How can a helical binder grip a surface where glycine-rich loops offer little but backbone, and hydrophobic side chains lie among charged ones? That is the problem at this site on a putative auto-transporter adhesin head GIN domain-containing protein from Bdelloidea.

Target: MFMPDLPPLHPRVPSSSNSLLTRETHTFTTRSFTKINLSGGPFNVKLYHNKNSNDNYTSVEVEAEQSLHKLISIDIIQNDILTIRMIENLNLNNNHTNITLIIIYRELTELYIDGLINVQCVNQIQTHMFRLHHRGTGSIKLKLHVNILDAYLHSIGRIKLCGQVNDDAILKSLGVGDVDCRNLLTKKINVISSGIGNIYITAIDEINITLSGIGTVYYSGPLKQQIKTGLGNIMEMPINDQQIFNQDLD

Starting three-helix minibinder: SLAEDYERTFESLIEELEESGASAEELQESYDYAEDKLDGSIRDLRKRIKEAGFESEKRELRAIIRAQEDFLRGFKRIVRDRAEEEEAARQ

Structure prediction before any mutation:
Amino acid sequence: MFMPDLPPLHPRVPSSSNSLLTRETHTFTTRSFTKINLSGGPFNVKLYHNKNSNDNYTSVEVEAEQSLHKLISIDIIQNDILTIRMIENLNLNNNHTNITLIIIYRELTELYIDGLINVQCVNQIQTHMFRLHHRGTGSIKLKLHVNILDAYLHSIGRIKLCGQVNDDAILKSLGVGDVDCRNLLTKKINVISSGIGNIYITAIDEINITLSGIGTVYYSGPLKQQIKTGLGNIMEMPINDQQIFNQDLD
Amino acid sequence: SLAEDYERTFESLIEELEESGASAEELQESYDYAEDKLDGSIRDLRKRIKEAGFESEKRELRAIIRAQEDFLRGFKRIVRDRAEEEEAARQ
Repeated sequence: MFMPDLPPLHPRVPSSSNSLLTRETHTFTTRSFTKINLSGGPFNVKLYHNKNSNDNYTSVEVEAEQSLHKLISIDIIQNDILTIRMIENLNLNNNHTNITLIIIYRELTELYIDGLINVQCVNQIQTHMFRLHHRGTGSIKLKLHVNILDAYLHSIGRIKLCGQVNDDAILKSLGVGDVDCRNLLTKKINVISSGIGNIYITAIDEINITLSGIGTVYYSGPLKQQIKTGLGNIMEMPINDQQIFNQDLD
Repeated sequence: SLAEDYERTFESLIEELEESGASAEELQESYDYAEDKLDGSIRDLRKRIKEAGFESEKRELRAIIRAQEDFLRGFKRIVRDRAEEEEAARQ
């Protein structure tokens, strides 16, 4: 492949259709959420943490071709779960589906992703416990400052988590692609992998790895337990792979 | 078995890809990434087959390779079908 590392889903090719992008903003001044459920896609999602203690502003801004807005369902269910999904889509294969979601939140404890969805955060997610559930395809790039991380990854794509987990992290990976957490400083981490690809992790006090998949788990820190029942390898991370790239995730 | 586990994972991913509203270009990008990773895995598994001492071990490794190859073929078909649908719509 001439360009195997092309940016996912960001390059746009103008079409002959009337494809001016429009923006719709959904504000939730009387309702709140701490969980986000994204399904379907294709979505490009940007997460903004509203840290202002005097402001309860939360919103979803949808940037899409005008005809697509009606196919995107946005609702808060169970008084706590912001749910965004494609209703049904018979025409997204016309190469002018370019849907950007900008989500401003106050507190985020759970992110559930099921579809062709790319997610990045603009600033860090700060909470006590954060749960990440990823199915489908797409890239995820998150910066975390949490005490407990629970990540379940059953997807095709690149996953990059950075920042800090002050106590425990659990990472379960069953998909295809690399899971790069070398710049996620954890205290203790348990990795359970049955997927394909490389996993990079860092912990201060304790690393436990159960590997039944293919590919290599690269670790930095005290390896306390390893169980290898599959065909992959477990290796200490080479110095060159331990580099931290702060400028990649502001 | 490992082969059965991979088959279940790949079948789920294929179903999600078929239901996706993504463009052929977006699906092609995802396919290229998956192909790169699985080609590397398949090459490694073929090397392990040559080094294996038992036929039962070779059989399991071949089953795993087949599951990965079947997934890539299914994914490629989805990308191709979507591209053909888009070309027909432009005419």

All structures and binding outcomes here are computed, not measured. Edits are always in the binder, and each step is compared with the working design, the best so far.

A22 in the binder's loop rests on target L116, and L45 in helix 2 on target I214. In helix 3, F75 grazes target I156 and E85 has no stable contact. Is the interaction likely to be reinforced by A22E, L45H, F75H and E85D?

Result: No, it is predicted to be undermined, and no reliable pose emerges. Polar groups may suit these hydrophobic contacts poorly.

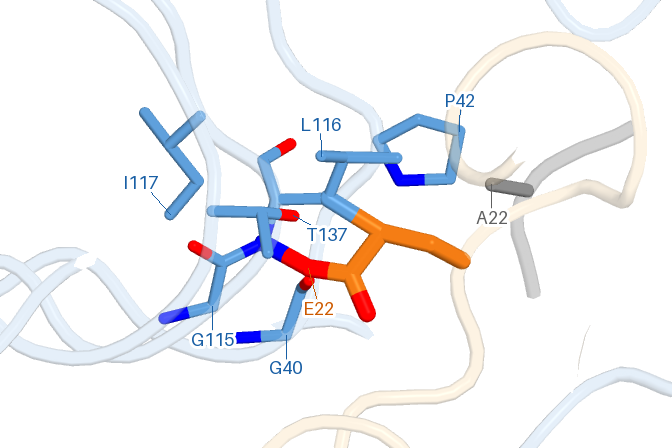
A22E near target P42, L116 and T137, with the old side chain gray, the new orange and target residues blue. These views use one predicted model apiece and draw its polar contacts as dashes; a bond that most other predictions lack is treated as absent in the text.

In the loop, G21 skims target G41, P42 and T97, and S23 skims target N95 and T97. R48 (helix 2) and L61 (helix 3) lie against target L231, R48 also hydrogen-bonding to its backbone. What would you anticipate from G21K, S23T, R48G and L61Y?

Result: A large predicted improvement, and this becomes the working design. K21 reaches target M86 and L92, T23 settles on target T97, and Y61 holds target L231 while G48 nearly lets go. Fuller loop contact may help, though no edit is isolated.

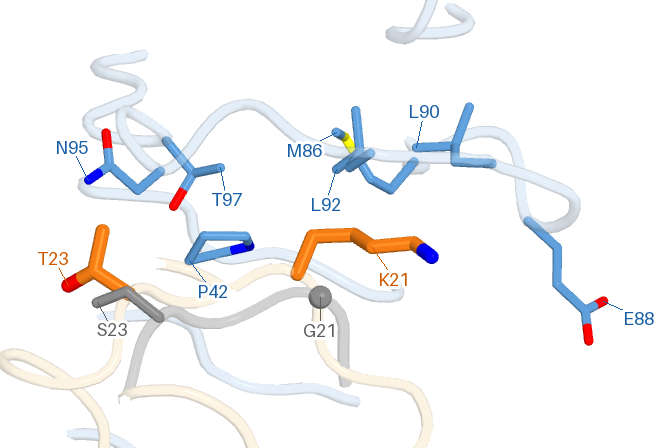
G21K and S23T near target M86, L92 and T97.

L13 (helix 1) meets target G136 and I156, and F71 (helix 3) shares I156. Y33 (helix 2) covers target G157, R158 and G177 and hydrogen-bonds to the D178 backbone. Binder E86 has no lasting contact. Would binding be better or worse after L13Q, Y33M, F71T and E86Q?

Result: Much worse, by prediction, with no dependable pose. Thinning the hydrophobic cover of target I156 and removing the tyrosine ring are both plausible causes.

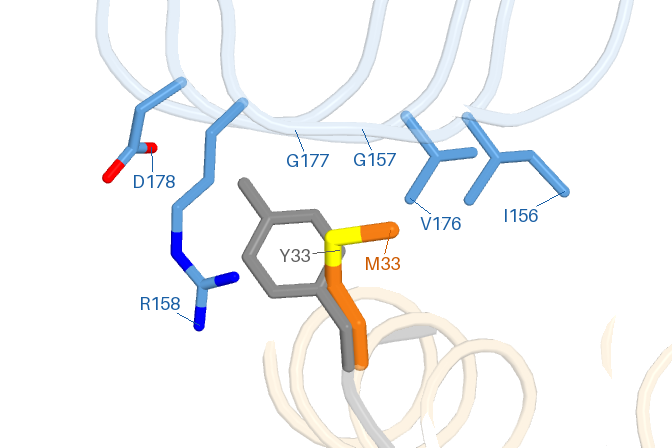
Y33M laid onto the earlier pose, near target G157, R158 and D178.

In helix 1, Y6 touches target I196 and hydrogen-bonds to the S194 backbone, while L17 grazes target T137. Y61 rests on target L231, and R90 brushes target N95. Are Y6I, L17Y, Y61V and R90H likely to reinforce the interaction?

Result: No, it is predicted to be badly undermined, and the pose is uncertain. The beta-branched replacements may strain their helices, or Y17 may crowd the interface.

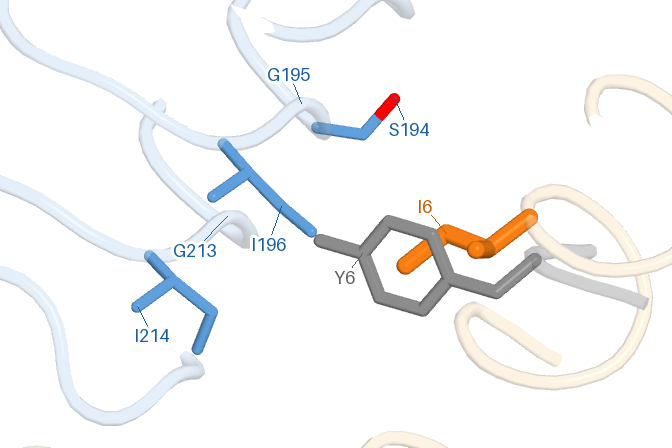
Y6I near target S194, I196 and I214.

T23 sits on target T97, and R90 brushes target N95. In helix 2, S41 nestles against target I196 and I214, and D44 skims target I214 and L231. What would you expect from T23L, S41W, D44W and R90W?

Result: A predicted decline, in a different pose. W41 lands on target H154, S155, I156 and V176, W44 on target G136 and T137, and binder L23 and W90 hold nothing steadily. The helix 2 tryptophans may not fit the earlier arrangement.

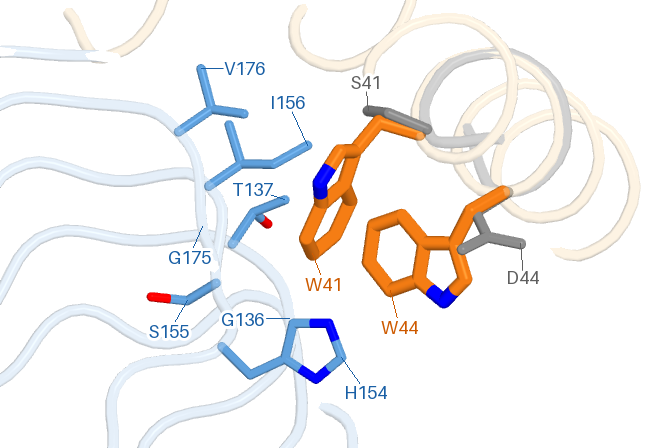
S41W and D44W near target T137, I156 and V176, with the old binder laid onto the new pose.

Y6 contacts target S194 and I196, E16 (helix 1) sits near the like-charged target D114, K21 meets target M86 and L92, and Y61 meets target L231. Would the binder bind better or worse after Y6L, E16L, K21G and Y61L?

Result: Neither, predicted binding is similar, so the working design stays. L6 and L61 keep target I196 and L231, L16 meets target G115, R135 and G136, and the G21 backbone hydrogen-bonds to target T97. Gains and losses may cancel.

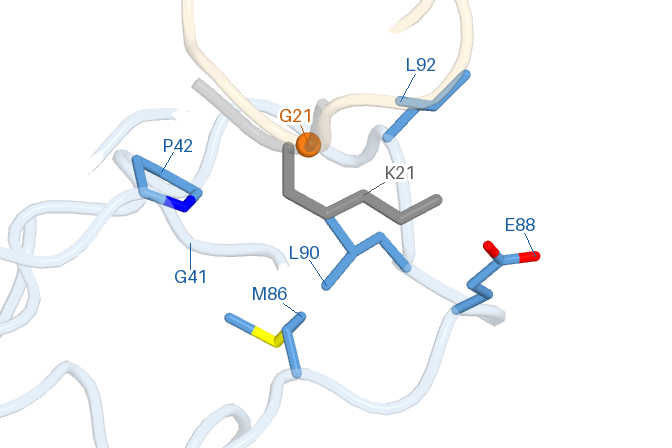
K21G near target M86, E88 and L92.

Q68 in helix 3 lightly touches target I196 and I214. Is Q68W likely to reinforce the interaction?

Result: No, it is predicted to be severely undermined, with no convincing pose. There is probably too little room for an indole ring.

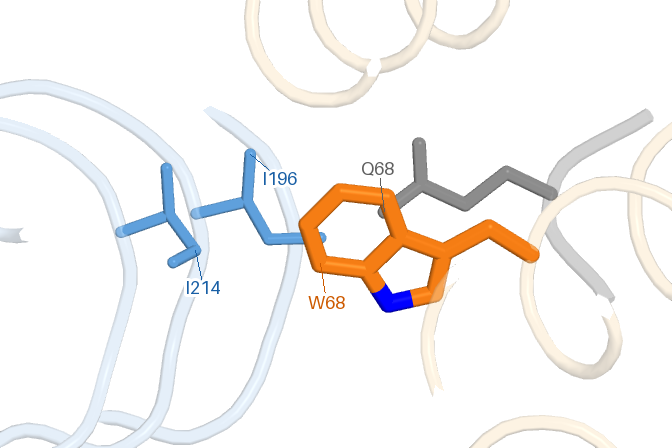
Q68W near target I196 and I214.

S20 in the loop just reaches target L116. If you tried S20T, what would you anticipate?

Result: Essentially no predicted change, and the edit is not kept. T20 grazes target G40 and L116, perhaps offsetting contacts that binder L13 and A89 lose with target G136 and N93.

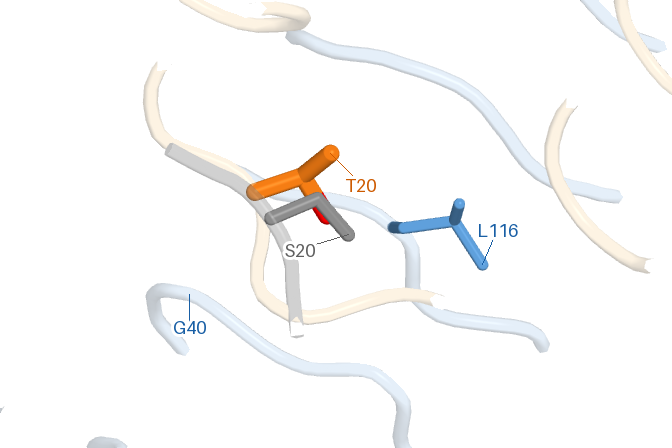
S20T near target G40 and L116.

S41 is tucked against target I196 and I214. Would binding be better or worse after S41L?

Result: Far worse, as modelled, with no trustworthy pose. Leucine matches these neighbours chemically, so size is the likelier problem, consistent with the shifted pose of the W41 variant.

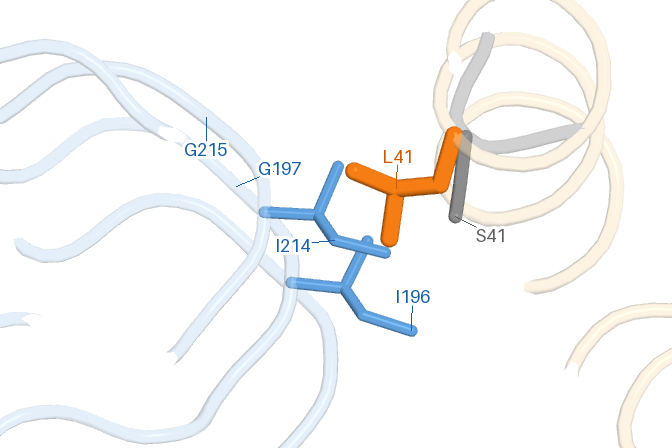
S41L laid onto the earlier pose, near target I196 and I214.

L2, at the start of helix 1, brushes target S194 and S212. Is L2E likely to reinforce the interaction?

Result: No, predicted binding falls sharply. E2 skims target S212 and T229, binder E16 gains contact with target R135, and binder A89 leaves target N93. These shifts do not explain so large a drop, though the added charge may matter.

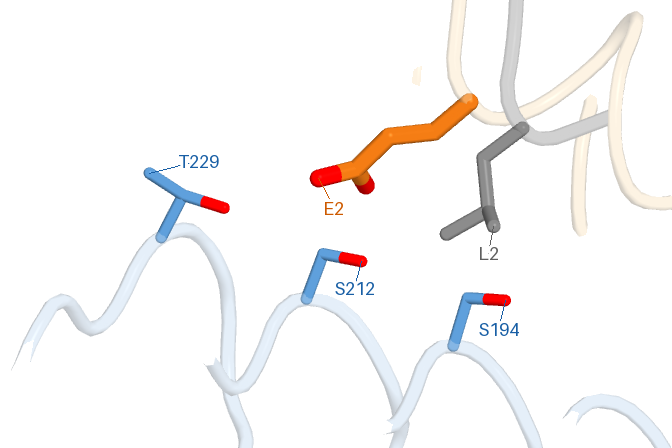
L2E near target S194, S212 and T229.

E26 in helix 2 makes glancing contact with target P42 and T97. What would you anticipate from E26W?

Result: A predicted improvement, carried into the working design. W26 spreads over target P42, L116, I117 and N118, probably burying more nonpolar surface. Binder S20 closes on target L116, while K21 leaves target M86.

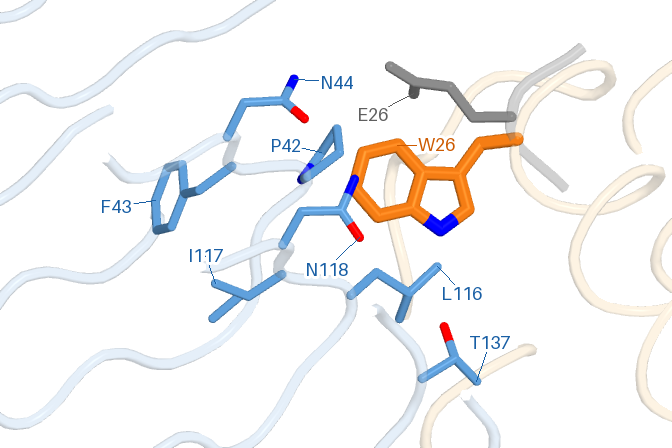
E26W near target P42, L116, I117 and N118.

Y6 contacts target S194 and I196, E16 neighbours target D114, and K21 now meets target N89 and the L90 backbone. Y33 spans target G157, R158, G177 and D178. Would binding be better or worse after Y6N, E16Y, K21L and Y33H?

Result: Worse, by prediction. Y16 hydrogen-bonds to the backbone of target D114 and G115, H33 to target R158, and L21 rests on target N89 and L90. However, N6 only grazes target I196 and binder L38 loses it, which may outweigh the new bonds.

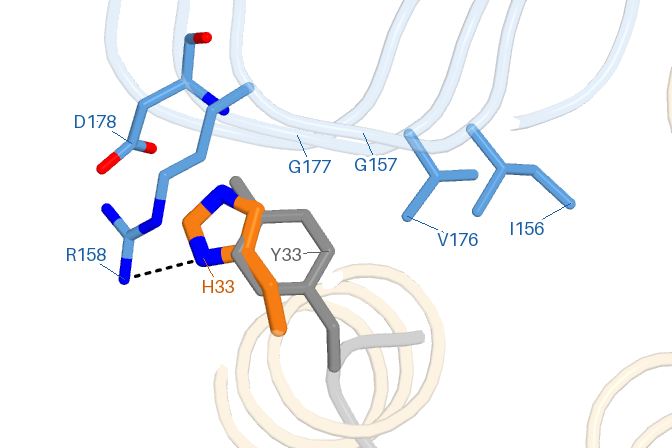
Y33H near target R158, G177 and D178.

W26 lies across target P42, L116, I117 and N118. Is W26Q likely to reinforce the interaction?

Result: No, it is predicted to be undermined. Q26 keeps only target P42, and binder S20 loosens from target L116, suggesting that the ring's breadth is useful.

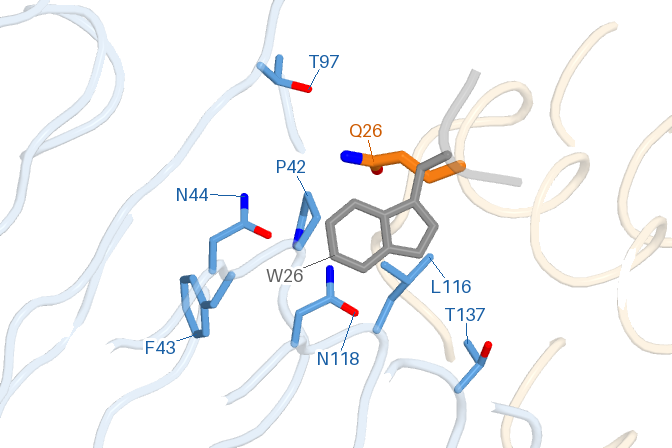
W26Q near target P42, L116 and N118.

L2 brushes target S194 and S212, S20 rests on target L116, W26 covers the patch around target P42, and Q68 grazes target I196 and I214. What would you anticipate from L2Q, S20T, W26Q and Q68I?

Result: A predicted improvement, and all four edits are kept. T20 hydrogen-bonds to the backbone of target G40 and L116, and K21 gains a backbone-to-backbone bond with G40. Q26 meets target P42 and L116, while binder Q2 and I68 touch only lightly. Better loop anchoring may be responsible. Since S20T alone is neutral and W26Q alone unfavourable, context appears to matter.

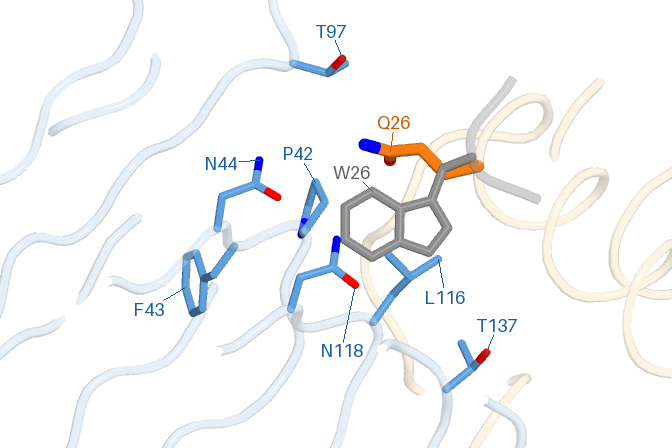
W26Q near target P42, T97 and L116.

This last design is the best overall, predicted to bind far better than the start. It carries L2Q, S20T, G21K, S23T, E26Q, R48G, L61Y and Q68I.

Final sequence: SQAEDYERTFESLIEELEETKATAEQLQESYDYAEDKLDGSIRDLRKGIKEAGFESEKREYRAIIRAIEDFLRGFKRIVRDRAEEEEAARQ

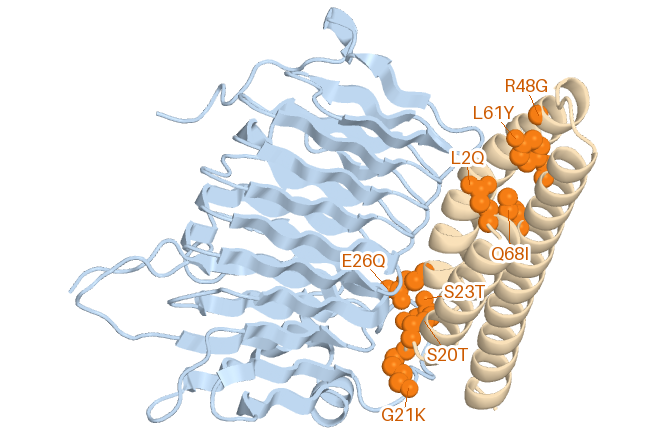
The final complex, target pale blue and binder pale orange, with side chains that differ from the start as orange spheres.

What does this target want from a binder? The predictions favor hydrophobic or aromatic side chains at binder positions 6, 13, 38, 45, 61 and 71, covering target I156, V176, I196, I214 and L231, with Y33 lying over target G157 and G177. Binder E16 and K37 form salt bridges with target R135 and D178, though none of these positions is tested alone. In the binder's loop, the favored combination is T20 and K21 bonding to target backbone, with T23 against target T97. At binder position 26, tryptophan fares best as a single edit, while glutamine serves in the final combination. The predictions argue against glutamate at binder position 2, bulk in place of S41, and tryptophan at 68.